Biochemist: The target is an RNA polymerase sigma factor from Bacillales: MYGETEEASGLEDLEYIRAVIAGHRESYAELVLRYQSMVYRVCLKMTDDRFSAEDLAQEVFIQAYQALPSYREQSSFSTWLYQITVRKCLDWRRARVRDRLHRSDANLTEQDTVTWQTPEHELLDKERNEKLHRMIEELQEPYRTVVRLYYLHHCSYQDIANRTRLPIKTVESQLYRARRMMRERGEGLL

The starting design is a 65-residue minibinder: SEREEMIRMAAKLIRVMLKARGLESLTEEELREIAREVLRKNPGISTEMLFRRALKEAVRQARAR

Folding the sequences together gives this model.
Amino acid sequence: MYGETEEASGLEDLEYIRAVIAGHRESYAELVLRYQSMVYRVCLKMTDDRFSAEDLAQEVFIQAYQALPSYREQSSFSTWLYQITVRKCLDWRRARVRDRLHRSDANLTEQDTVTWQTPEHELLDKERNEKLHRMIEELQEPYRTVVRLYYLHHCSYQDIANRTRLPIKTVESQLYRARRMMRERGEGLL
Amino acid sequence: SEREEMIRMAAKLIRVMLKARGLESLTEEELREIAREVLRKNPGISTEMLFRRALKEAVRQARAR
């Protein structure tokens, strides 16, 4: 299960996102391929129905595509996509609960309203973070610090600028260069 | 079957890409048939390569309409 999510996806996500926003729509396929297993597994756990999970996964990627210009890098793309996924699944569950209430009396249980945090998402995040930790610790400063803050602590560019006392344009340049340095190592973990 | 699950999922993801490009002339059934043909011609193909090859063919067919 966790062997299907590549650590390199975190490093290159922003490049694909920027390409899509710039009109290179084909780049969205790379984000879909990287995250489809995670999105599907969350949907399957929350619906317990393969066909509904497949439909919801499609809807998640459609909505994420439409919302992509609104992605503000306040969190990693994987975290942002996960939030969309959980929201869609919860909306689906609420619609089913409403339909059951319309047709039946008090058959609702507390499990129908429980907030979900799936083990698969947690496991994927842990493996990615461990590999990312190793790659980041091999970076020289100032790149190590900005990459830690962005990828491990999920800080926005503005948060990083505030914490490092650097202009936001400097943070952007440092993250760009750090991503290139990590790609040049050939590991593809980010 | 696992093959049918691969085909259904590939078709759904391909429709995401076609919608993003404004190429909505193919039905889901047609997308499944494209994915099924790629899988038939390439036994053992990975899920990633099934998606990439079927997407390329689906774009070609959608533009031909």

Where do they meet?

Structural biologist: On a helical face of the target. Binder helix 1 runs from a charged patch at target R50, E54 and D55, across F61 and I62, to R25 and Y65. Helix 3 covers target A29, E30 and L33. The structures are computed rather than measured, so every effect on binding is a prediction too.

Biochemist: With the start as our baseline, what do R8V, R15K and A20T do together?

Structural biologist: Binder R8 lies against target F51 and forms a salt bridge with E54, R15 grazes target Q58, and A20 touches target Y65 and makes a backbone hydrogen bond to R25. The variant ranks far lower. It has no reliable placement on the target, so contacts can't explain the drop, and no single substitution can be blamed.

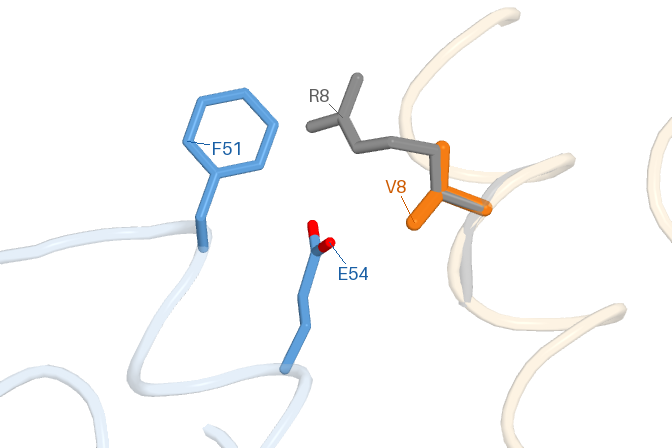
R8V laid onto the earlier pose near target F51 and E54, with the old side chain gray, the new one orange and target residues blue. In every panel, a dashed line is a polar contact in that particular model; a bond that most other predictions lack is treated as absent in the text.

Biochemist: What about R21N?

Structural biologist: Binder R21 only brushes target R25 and E26. This step scores above the start and becomes the baseline. N21 rests against target R25, although binder A20 loses its hydrogen bond there. A neutral amide is probably a better neighbor for arginine than another positive charge.

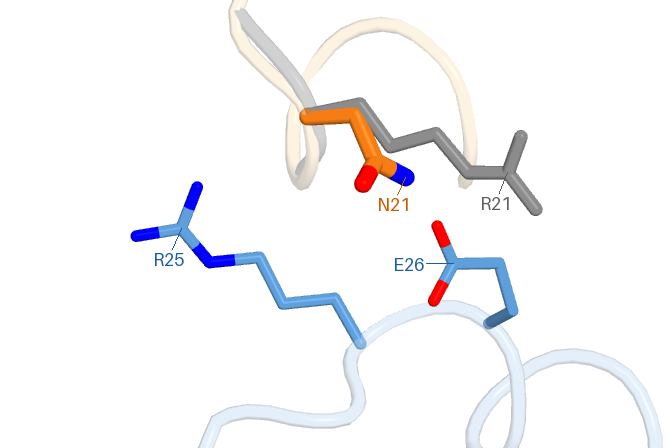
R21N beside target R25 and E26, with the old binder laid onto the new pose.

Biochemist: And K12L?

Structural biologist: Binder K12 forms a salt bridge with target D55 and lies along Q58, with a backbone hydrogen bond to it. Leucine is expected to reduce affinity sharply. No dependable pose emerges, but leucine cannot pair with aspartate, which suggests that the charge matters.

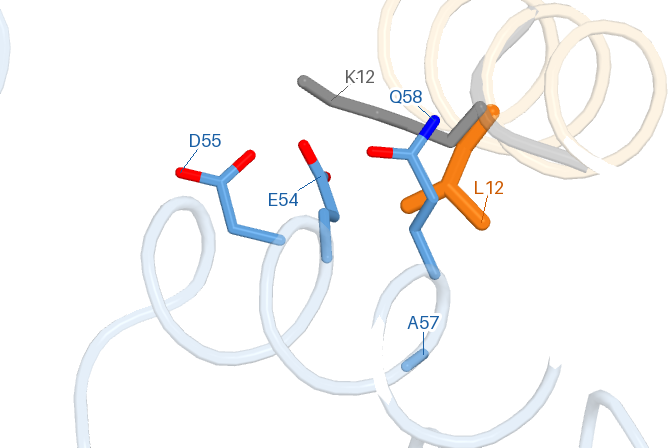
K12L laid onto the earlier pose, among target E54, D55, A57 and Q58.

Biochemist: How does K19V fare?

Structural biologist: Binder K19 leans on target I62. Valine ranks far higher and is carried forward. It touches the same residue, so the contacts alone don't explain the gain. Perhaps a compact, uncharged side chain better suits that hydrophobic neighbor.

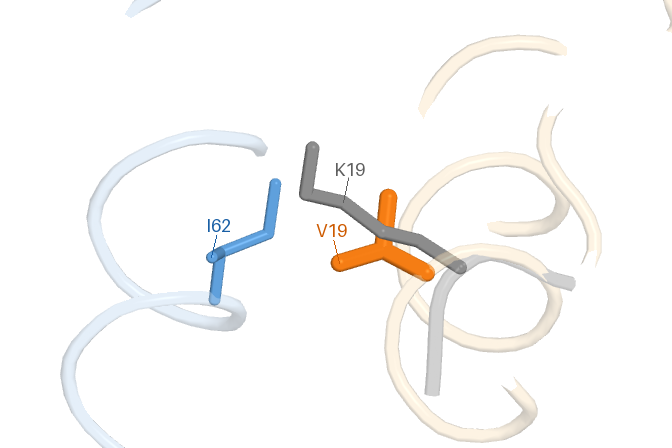
K19V next to target I62.

Biochemist: What happens with A20L?

Structural biologist: In this baseline, binder A20 touches target Y65 and makes a backbone hydrogen bond to it. Leucine scores about level, so alanine stays. L20 reaches target Y28 as well as Y65, but the hydrogen bond goes and binder V16 loses Y28. Those changes may cancel.

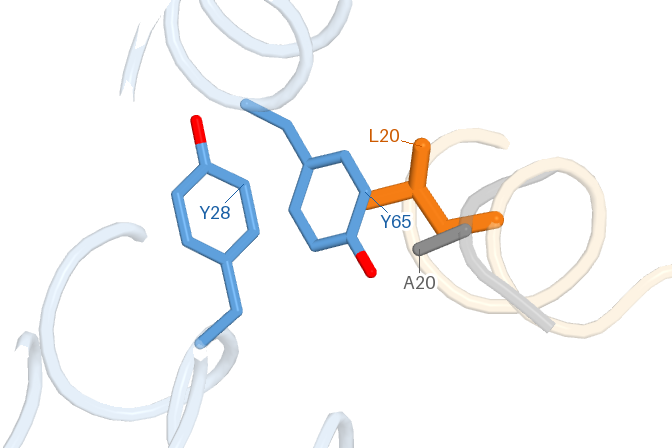
A20L with target Y28 and Y65.

Biochemist: And A20M?

Structural biologist: It replaces the same alanine against target Y65, and it scores below the baseline. M20 contacts target Y28 and Y65, its backbone hydrogen bond moves to R25, and binder R8 comes near the like charge of target R50. The long, flexible side chain may be costly to hold in place, though the contacts don't settle it.

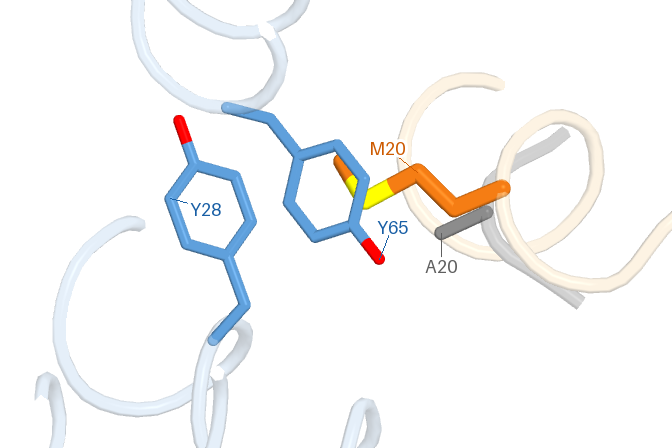
A20M near target Y28 and Y65, with the old binder laid onto the new pose.

Biochemist: What comes of E5H, I14V and A20V?

Structural biologist: Binder E5 forms a salt bridge with target R50, I14 has no consistent target contact, and A20 sits on target Y65. The combination is expected to enhance affinity, and all three join the baseline. H5 meets target Y40, R50 and E54, hydrogen bonding to E54, while V20 nestles among target R25, Y28 and Y65. Broader contact at both ends of the helix may outweigh binder R8 approaching target R50, but the credit can't be divided.

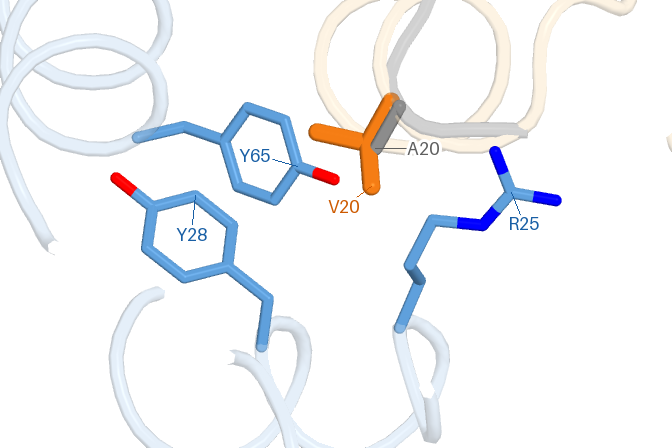
A20V among target R25, Y28 and Y65, with the old binder laid onto the new pose.

Biochemist: How about R8Y, M17I and V20M?

Structural biologist: Binder R8 engages target F51 and E54, M17 covers target E26, Y28 and A29, and V20 has the contacts just described. This step scores far below the baseline. Y8 only skims its neighbors and has no salt bridge, I17 loses target E26, and M20 trades target Y28 for I62, with a backbone hydrogen bond to R25. Binder R15 also leaves target Q58. Several of these changes could contribute.

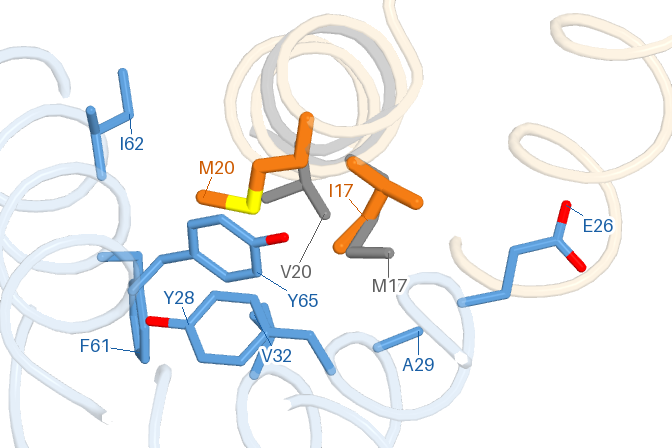
M17I and V20M with target E26, Y28, A29, V32, F61, I62 and Y65.

Biochemist: What does M17V do alone?

Structural biologist: Binder M17 spans target E26, Y28 and A29. The ranking hardly moves, and methionine stays. V17 keeps only A29, and binder R15 loses target Q58. However, binder V19 settles against target I62, and N21 contacts target R25 and hydrogen bonds to the E26 backbone, which may compensate.

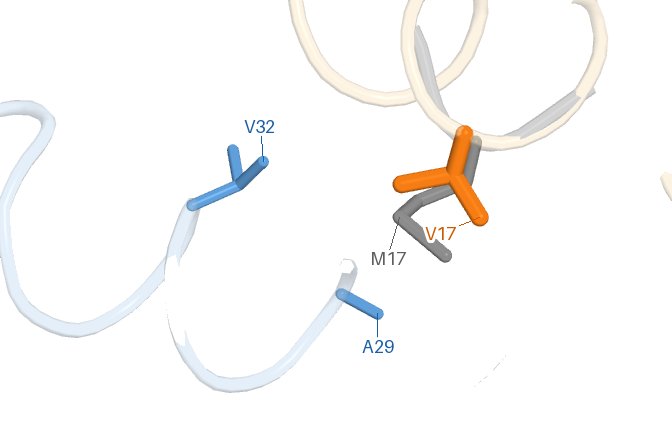
M17V near target A29 and V32, with the old binder laid onto the new pose.

Biochemist: And H5R, M9S and V19E together?

Structural biologist: Binder H5 contacts target Y40, R50 and E54, M9 shares Y40 and E54, and V19 lightly touches target I62. The variant ranks lower. R5 merely grazes target E54, as S9 does Q36 and E19 does I62. Binder K12 and R15 approach target R179 and R183, respectively. Thinner packing and those like charges plausibly outweigh a new backbone hydrogen bond between binder E29 and target Y176.

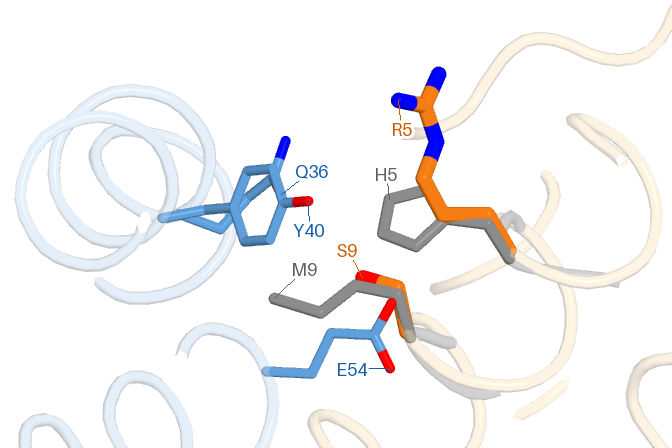
H5R and M9S near target Q36, Y40 and E54, with the old binder laid onto the new pose.

Biochemist: What about N21Q?

Structural biologist: Binder N21 now just skims target R25. Predicted affinity is essentially unchanged, so asparagine remains. Q21 brushes target R25 and E26, and either neutral amide seems acceptable at this edge.

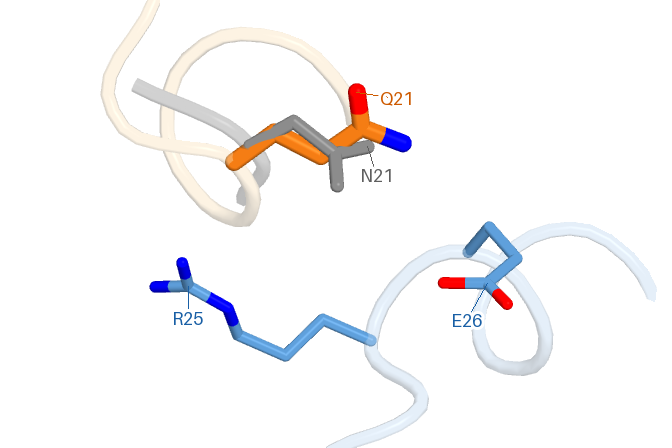
N21Q beside target R25 and E26.

Biochemist: How does R8V do by itself?

Structural biologist: Binder R8 touches target F51 and pairs with E54, but also sits near R50. Valine scores about even with the baseline and isn't adopted. V8 keeps only packing against E54, so relief from repulsion may offset the lost salt bridge. That hints that R8V alone didn't cause the first step's drop, although the baseline differs.

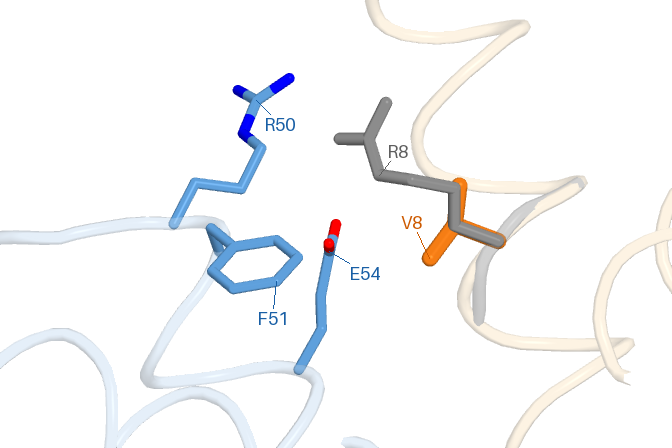
R8V with target R50, F51 and E54.

Biochemist: And M9S by itself?

Structural biologist: Binder M9 lies on target Y40 and E54. Serine ranks about the same, leaving the baseline as it is. S9 scarcely reaches target Q36, so methionine's packing appears dispensable. The earlier drop with M9S more likely reflects H5R, V19E or the combination.

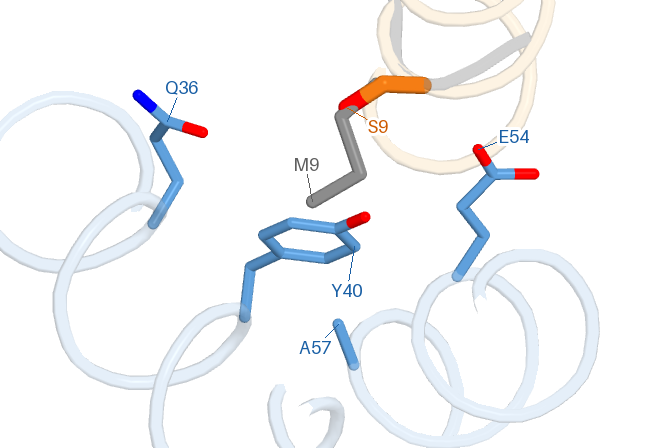
M9S with target Q36, Y40, E54 and A57.

Biochemist: What does M9I give?

Structural biologist: Again the substitution removes methionine from target Y40 and E54. It scores on a par with the baseline, and M9 stays. I9 touches only E54, which supports the idea of a tolerant position.

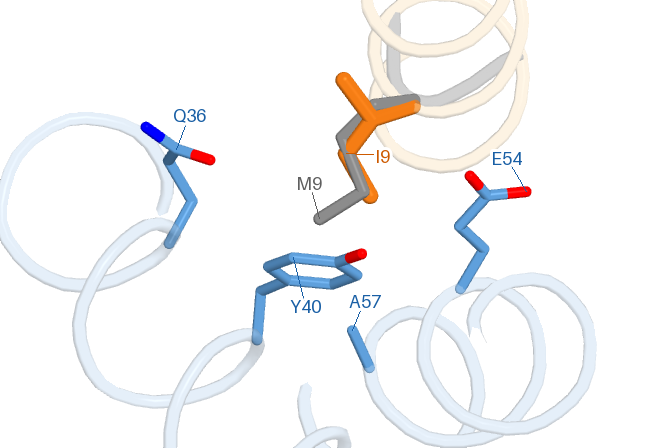
M9I with target Q36, Y40, E54 and A57.

Biochemist: What happens with R8K, V20M and F51M?

Structural biologist: Binder R8 engages target F51 and E54, and V20 meets target R25, Y28 and Y65. The binder's own F51, on helix 3, covers target A29 and L33. This step is expected to reduce affinity greatly. K8 lacks the salt bridge, M20 loses target R25, and M51 keeps only target L33. The binder also shifts, taking its V16 off target Y28 and F61 and its R15 off target Q58. Disturbed central packing is a likely cause, but it can't be assigned to one substitution.

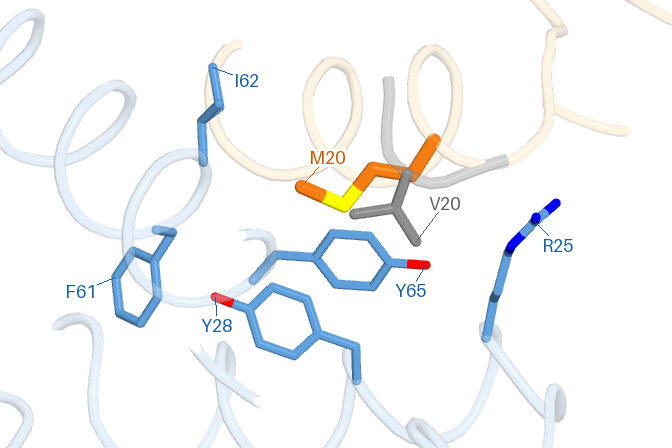
V20M with target R25, Y28, F61, I62 and Y65.

Biochemist: Which design is best overall?

Structural biologist: The baseline carrying E5H, I14V, K19V, A20V and R21N. It ranks far higher than the start, and its interface is predicted with confidence: SEREHMIRMAAKLVRVMLVVNGLESLTEEELREIAREVLRKNPGISTEMLFRRALKEAVRQARAR

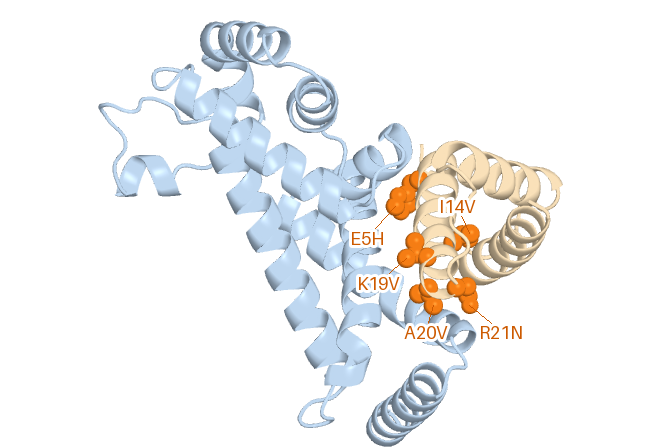
The final complex, with the target pale blue, the binder pale orange and side chains that differ from the start as orange spheres.

Biochemist: So what does this target want from a binder?

Structural biologist: The predictions favor a helix with a hydrophobic center and a lysine at binder position 12 to pair with target D55. Binder L13 and V16 cover the patch around target F61, while binder F51 and R52 hold helix 3 against target L33, with R52 pairing with E30. Those four roles rest on modelled contacts, since none is changed alone.

The clearest gains come from removing positive charge near the end of helix 1, with valine at binder 19 beside target I62 and a neutral amide at 21 beside target R25. Histidine at 5 and valine at 20 are favored as part of a group, and positions 8, 9 and 17 tolerate the single substitutions tried. The predictions argue against leucine at 12, methionine at 20, and combinations that loosen packing at several places at once.